Client: My target is a polymerase nucleotidyl transferase domain-containing protein from unclassified Candidatus Bipolaricaulota, possibly just one domain of it. I have a 77-residue minibinder.

Target sequence: MPLDPTARRARREALLALASRFVAEAGKRLGPVTGWVYGSVARGDFNLWSDVDVIVVAKALPQRPQDRFGLLLELSPAGVEPKGYTEAEFRELLSKLDPQLLEALNTRELLADELGLEQELARALDRRRRGGRPVAGEGPTPGAA

Starting design: SEEERRRAAALSKIRAARYLLEETRFLAEIRLEGGVVYIYAALSYPGQTDEDFREVEALLEKLAKRKGVRVRLYLVR

The two are predicted to dock like this:
Amino acid sequence: MPLDPTARRARREALLALASRFVAEAGKRLGPVTGWVYGSVARGDFNLWSDVDVIVVAKALPQRPQDRFGLLLELSPAGVEPKGYTEAEFRELLSKLDPQLLEALNTRELLADELGLEQELARALDRRRRGGRPVAGEGPTPGAA
Amino acid sequence: SEEERRRAAALSKIRAARYLLEETRFLAEIRLEGGVVYIYAALSYPGQTDEDFREVEALLEKLAKRKGVRVRLYLVR
């Protein structure tokens, strides 16, 4: 590891601040939002050059992927890697217990929750852990990655 | 070091570029050679057009400027 523990904490704090700034800018442009940091910064295994991965959920976003990508790029500072979902898209992914989304958000830092999605996400994570087979299975926690 | 910074920027650009190309449904091969990111994209369905490619190309150029990474993007037939 190239950084001592104090330097790592300071870097993590800087990345979280950058992510918070992005979510604040998203809120100004898009109205109420929920935002999380996920990925290596949330897990603590980032390196000096890591971007901070951020999911933002808003009531509406451009439907076309290129328009959505362009908007999120405009709102984000360098060093933030954003992904955006509409509230409807996010809830649909939760309802079907989308494995990729739930694995990504299993380790997370909440930045804002104006849409009230944190508790819904936590329930979906619990359902994934239980709903597969609480009695039939002895599986460990799903997706340690 | 400056070399490590350039490589990290290029890898981050490749991740973002791959995500955009996947979301816009282009077939793409991405290579990093000599500090330049090469992207070879192909149309992947009948309704997809050269104009769709040009929109994505413009976004990838904006991303390249932000990261200070050189990108060469080609539409392959």

How does it sit?

Consultant: All structures and binding effects here are computed predictions, not laboratory measurements. On the binder's first helix, R15 forms salt bridges with target D53 and E81, A16 and L20 lie against F69, Y19 against K83, E23 against P65, and T24 against Q66.

On its second helix, E55 pairs with target R64 and hydrogen-bonds to Q66, L59 rests on Q66 and F69, and K67 pairs with D51. Binder R66 hydrogen-bonds to the backbone of target L73, S76 and P77, and leans on L73 and A78. This design is our first baseline, the best so far against which each substitution is judged.

Client: Is L to W at position 59 neutral for binding?

Consultant: No, it's predicted to be very detrimental. Leucine fits against target Q66 and F69, whereas with tryptophan the binder has no reliable placement. The large ring is probably too bulky for that spot.

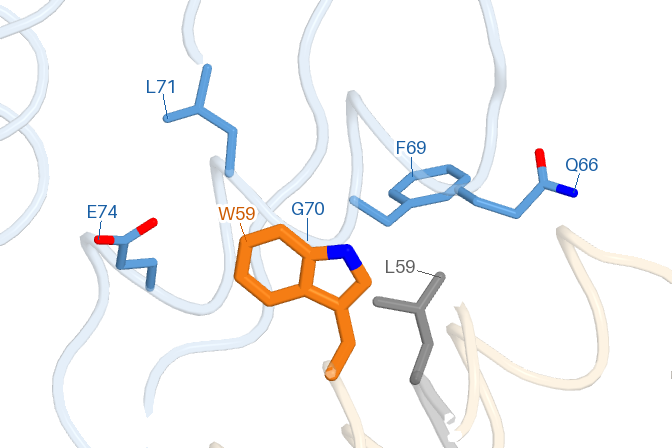
L to W at position 59 near target Q66, F69 and G70, with the old side chain gray, the new one orange and target residues blue. Here and below, any dashes link polar atoms that lie close in one sampled model; the discussion ignores those that don't recur across predictions.

Client: Up, down or flat: binding after A to P at position 8 and L to F at position 59?

Consultant: Far down in the prediction, again without a trustworthy pose. Binder A8 has no stable contact to lose, but proline could disrupt the first helix, while phenylalanine could crowd target Q66 and F69. Either might be responsible.

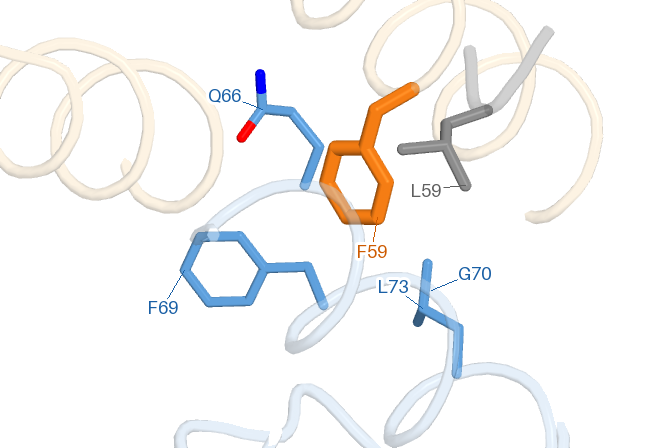
L to F at position 59 near target Q66, F69, G70 and L73.

Client: With L to K at position 43 and D to E at position 52, would the binder lose grip?

Consultant: No, its predicted grip tightens. Loop position 43 makes no lasting target contact with either residue. On the second helix, E52 just reaches target R64 and Q66, where D52 has no regular contact. A longer acid near arginine may help, but I can't divide the credit. Both substitutions enter the baseline.

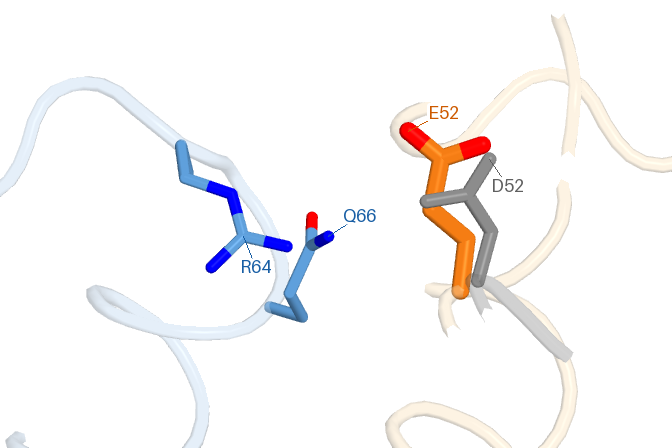
D to E at position 52 near target R64 and Q66.

Client: Is E to R at position 23 a neutral change?

Consultant: Yes, it's predicted to be about neutral, so the baseline stays. Both residues rest on target P65, suggesting that this contact cares little about charge.

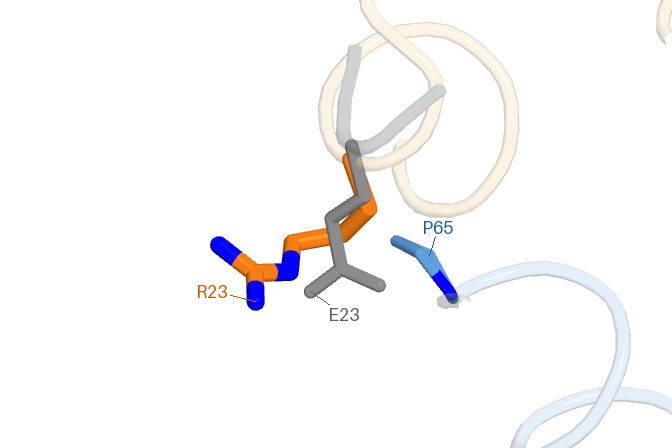
E to R at position 23 beside target P65.

Client: Which way does binding go with K to R at position 13 and E to N at position 55?

Consultant: Down, as modelled. Binder R13 gains a salt bridge to target D51 that lysine lacks. N55, however, gives up glutamate's bonds to R64 and Q66, along with an unfavorable approach to target D67. The new bridge doesn't secure a net gain, though neither substitution can be blamed alone.

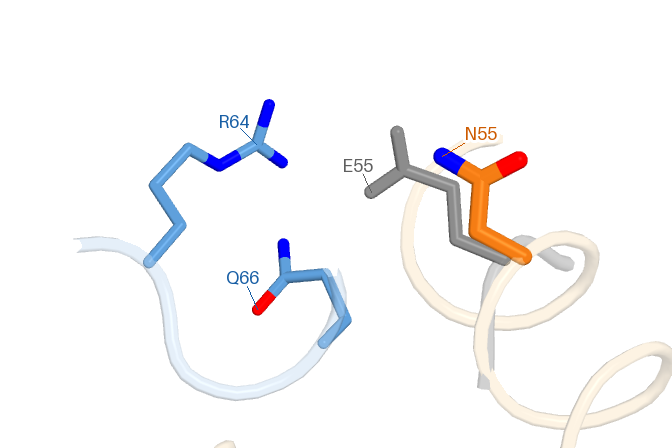
E to N at position 55 near target R64 and Q66.

Client: Would R to F at position 66 loosen the grip?

Consultant: Yes, the predicted grip loosens greatly. Arginine hydrogen-bonds to target S76 and the L73 backbone while lying against L73 and A78. Phenylalanine cannot donate those bonds and makes no lasting contact, which likely explains the drop. Elsewhere, binder R5 and A8 meet target W49 and Y19 meets F69, while A16 leaves F69 and E23 leaves P65.

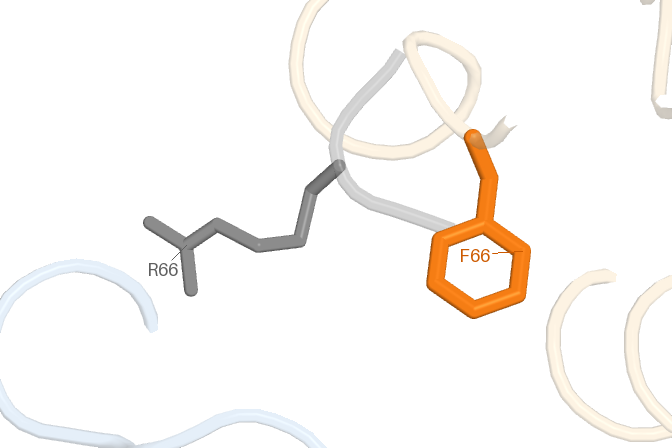
R to F at position 66, with the old binder laid onto the new pose and no target residue near enough to draw.

Client: Are E to Q at position 23 and E to P at position 55 neutral together?

Consultant: Yes, roughly neutral in the prediction, and neither is kept. Binder Q23 still lies on target P65. P55 loses the bonds to R64 and Q66 and the like-charge approach to D67, while binder R15 gains packing against E81. So E55's bonds appear dispensable here, and losing them may not explain the earlier drop with N55.

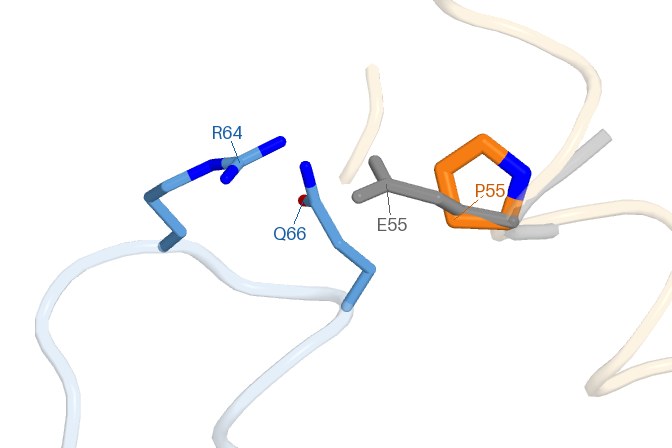
E to P at position 55 near target R64 and Q66.

Client: Up, down or flat after L to I at position 63?

Consultant: Down, by prediction. Leucine brushes target F69 and L73, isoleucine only L73. Binder L59 loses F69, although Y19 gains it, and R66 trades its L73 backbone bond and A78 contact for backbone bonds to P77 and V80. Isoleucine's branch near the backbone may unsettle how the second helix sits.

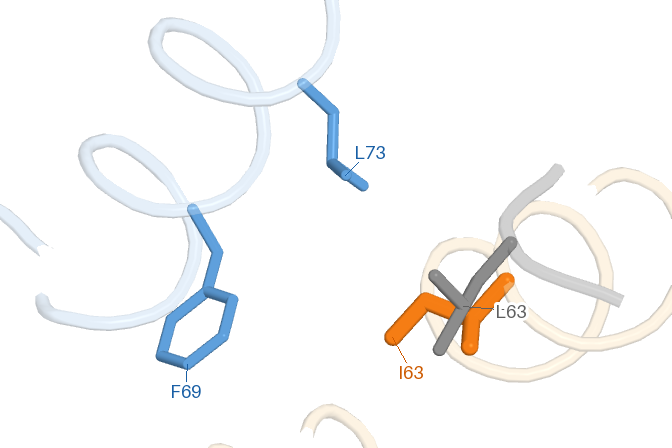
L to I at position 63 near target F69 and L73.

Client: If K to H at position 13 were made, would the grip weaken?

Consultant: No, it's expected to tighten, and H13 joins the baseline. Neither residue holds the target directly. Along the first helix, though, R5 and A8 settle on target W49 and S12 hydrogen-bonds to D51, while A16 leaves F69. The benefit may come from reseating that helix, although the W49 contacts also appear with F66 and so guarantee nothing.

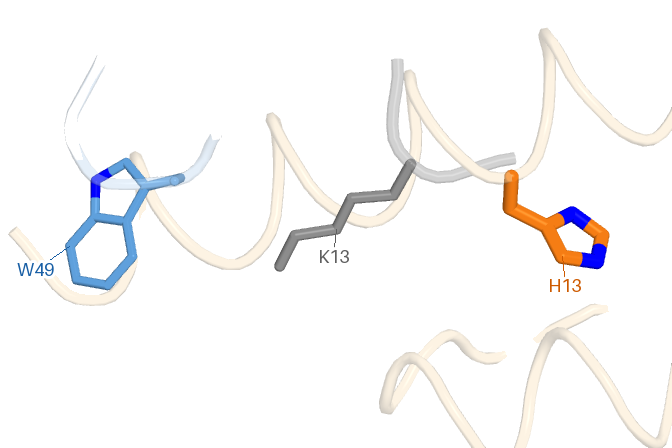
K to H at position 13, shown with target W49.

Client: Is E to R at position 4 neutral?

Consultant: Yes, the prediction is about level, so the baseline stands. Glutamate grazes target M1 and W49, while arginine lies against W49. Arginine suits an aromatic face, but this extra contact brings no clear benefit.

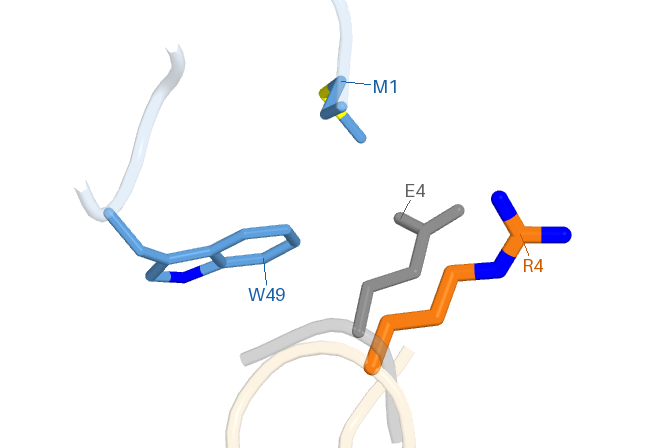
E to R at position 4 near target M1 and W49.

Client: Where does binding go with S to N at position 12 and T to N at position 24?

Consultant: Sharply down, as computed. Binder S12 hydrogen-bonds to target D51 and E81, whereas N12 only skims them and W49. T24's packing on P65 and Q66 also fades with asparagine. A small hydroxyl may fit between those acids better than an amide, but both changes could contribute.

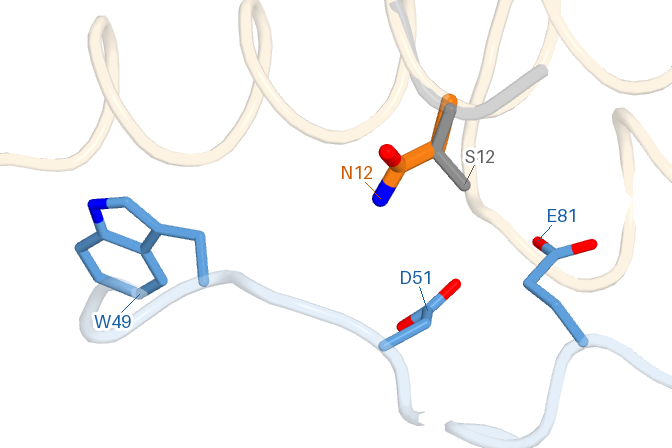
S to N at position 12 near target W49, D51 and E81.

Client: Would E to P at both positions 23 and 55 cost grip?

Consultant: Yes, the modelled grip loosens. Binder P23 still meets target P65, and P55 touches Q66 but loses glutamate's salt bridge and hydrogen bond. Binder T24 leaves Q66, despite new contacts from Y19 to F69 and the G84 backbone, and from L20 to P65. Since P55 is tolerated alongside Q23, I suspect proline distorts the first helix, though that earlier baseline differs.

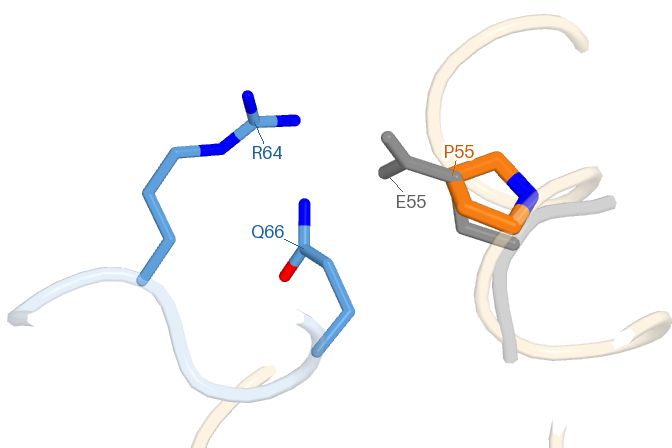
E to P at position 55 beside target R64 and Q66.

Client: Is it neutral to combine L to V at position 20 with R to E at position 66?

Consultant: No, it's predicted to be severely detrimental. Binder V20 keeps leucine's contact with target F69, but E66 loses arginine's hold on L73, S76 and A78. Binder L63 gains L73, while K62 leaves it, K67 loses E81, and E55 packs less on Q66. An acid is a poor partner for backbone carbonyls, though the smaller valine may also matter.

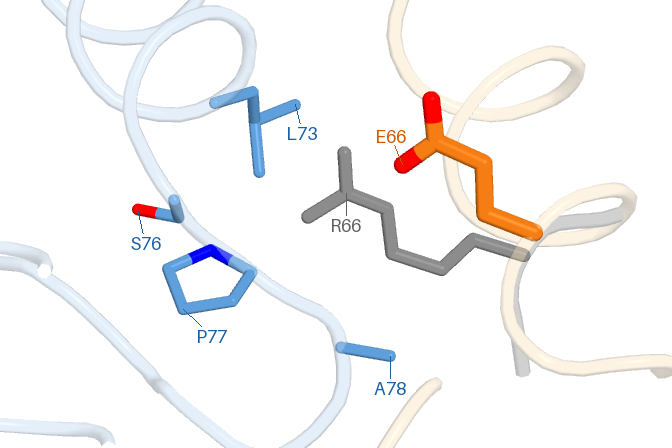
R to E at position 66 near target L73, S76, P77 and A78.

Client: Up, down or flat for S to N at position 1?

Consultant: Flat, in the prediction. Either residue at the binder's tip only grazes target W49, so there seems little to gain or lose.

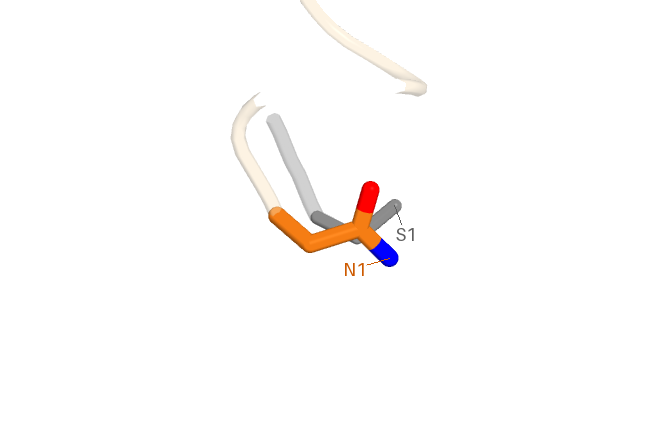
S to N at position 1, with no target residue near enough to draw.

Client: Would T to S at position 24 weaken the hold?

Consultant: No, the predicted hold stays about the same. Without threonine's methyl group, contact with target P65 and Q66 becomes faint, and binder E55 loses its hydrogen bond to Q66. Binder L20 and V56 now meet P65 and Q66 respectively, perhaps compensating. The baseline keeps threonine.

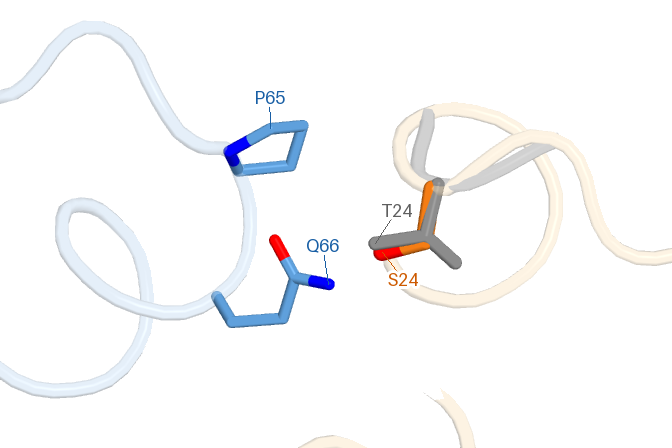
T to S at position 24 near target P65 and Q66.

Client: Is R to E at position 5 neutral?

Consultant: Yes, essentially neutral as modelled, and it isn't carried forward. Both residues lie against target W49, so the contact probably relies on their carbon chains more than their charge.

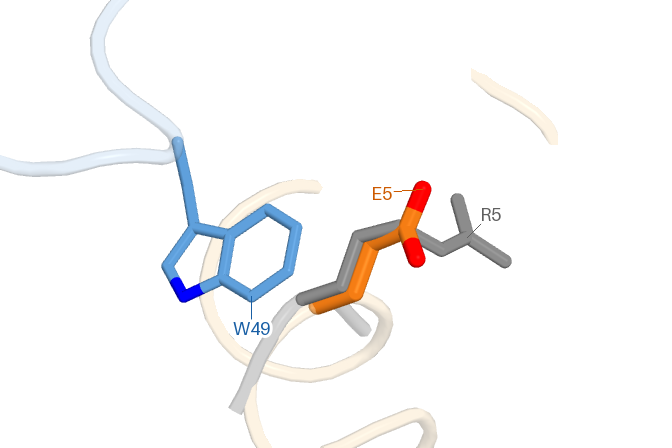
R to E at position 5 beside target W49.

Client: Does binding rise, fall or stay flat with Y to F at position 19?

Consultant: It's predicted to stay flat, leaving the baseline unchanged. Both rings rest against target K83, so tyrosine's hydroxyl appears unnecessary.

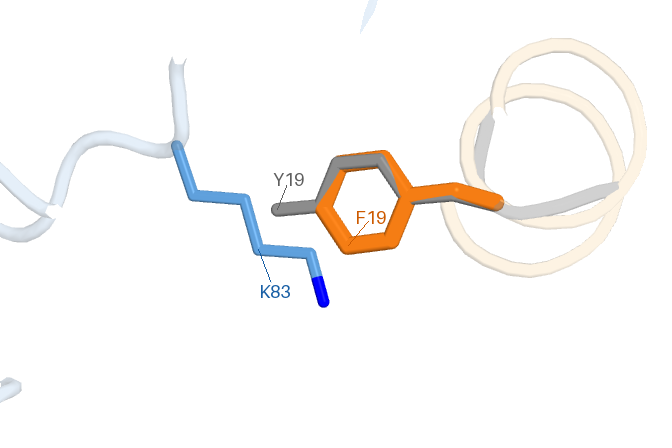
Y to F at position 19 beside target K83.

Client: Would the binder lose grip with T to A at position 24 and E to D at position 52?

Consultant: No, its expected grip is much the same, and neither is adopted. Alanine retains only faint contact with target P65 and Q66, which binder L20 and V56 again take up. D52 forms a salt bridge with target R64, which E52 only brushes. That cautions against crediting the earlier gain to glutamate's length.

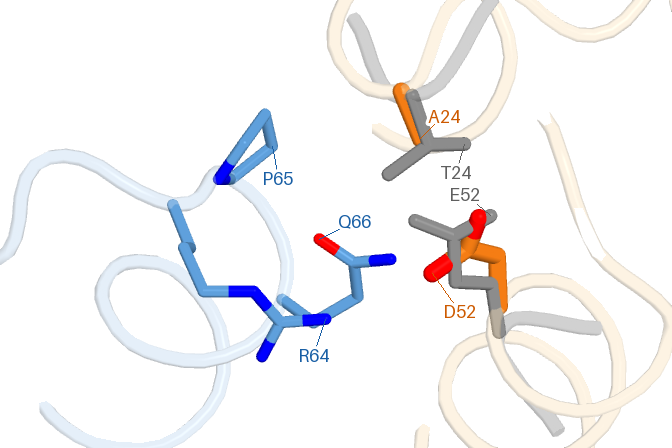
T to A at position 24 and E to D at position 52 near target R64, P65 and Q66.

Client: Are E to D at position 23 and R to E at position 66 neutral together?

Consultant: No, they're predicted to be detrimental. Binder D23 stays on target P65. E66 touches L73 but lacks arginine's hydrogen bonds and its A78 contact. Binder A16 gains F69 and L63 gains L73, while E55 packs less on Q66. Losing arginine is the likelier cause, given the other designs without it.

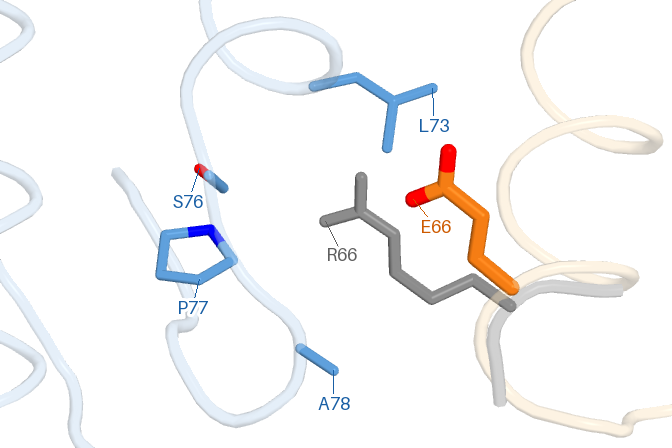
R to E at position 66 beside target L73, S76, P77 and A78.

Client: Which design is best overall?

Consultant: The one with L to K at position 43, D to E at position 52 and K to H at position 13. It's predicted to bind far better than the start, with a confidently modelled interface, although none of those residues makes firm target contact.

Final sequence: SEEERRRAAALSHIRAARYLLEETRFLAEIRLEGGVVYIYAAKSYPGQTDEEFREVEALLEKLAKRKGVRVRLYLVR

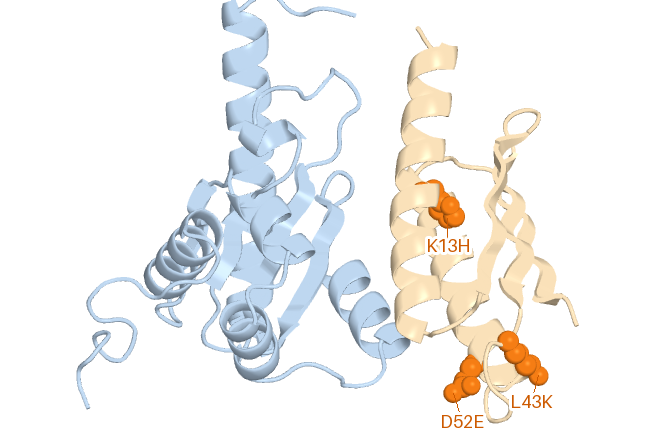
The final complex, with the target pale blue, the binder pale orange and the side chains that differ from the start as orange spheres.

Client: So what does this target want from a binder?

Consultant: On the second helix, the predictions favor arginine at 66 for hydrogen bonds around target L73 and S76, leucine at 59 against Q66 and F69, and leucine at 63. On the first, they favor histidine over lysine at 13 and, less certainly, serine at 12 by target D51 and E81 and leucine at 20 on F69. Either tyrosine or phenylalanine at 19 suits target K83. Binder R15 and K67 supply positive charge to the target's acidic D51, D53 and E81, though neither is varied.

There is latitude at binder positions 1, 4, 5 and 52, for small residues at 24, and for glutamine or arginine at 23. E55's pairing with target R64 seems optional. The predictions argue against bulky rings at 59, isoleucine at 63, replacing R66 and, tentatively, proline in the first helix. They give no reason to assume that an added salt bridge alone improves binding.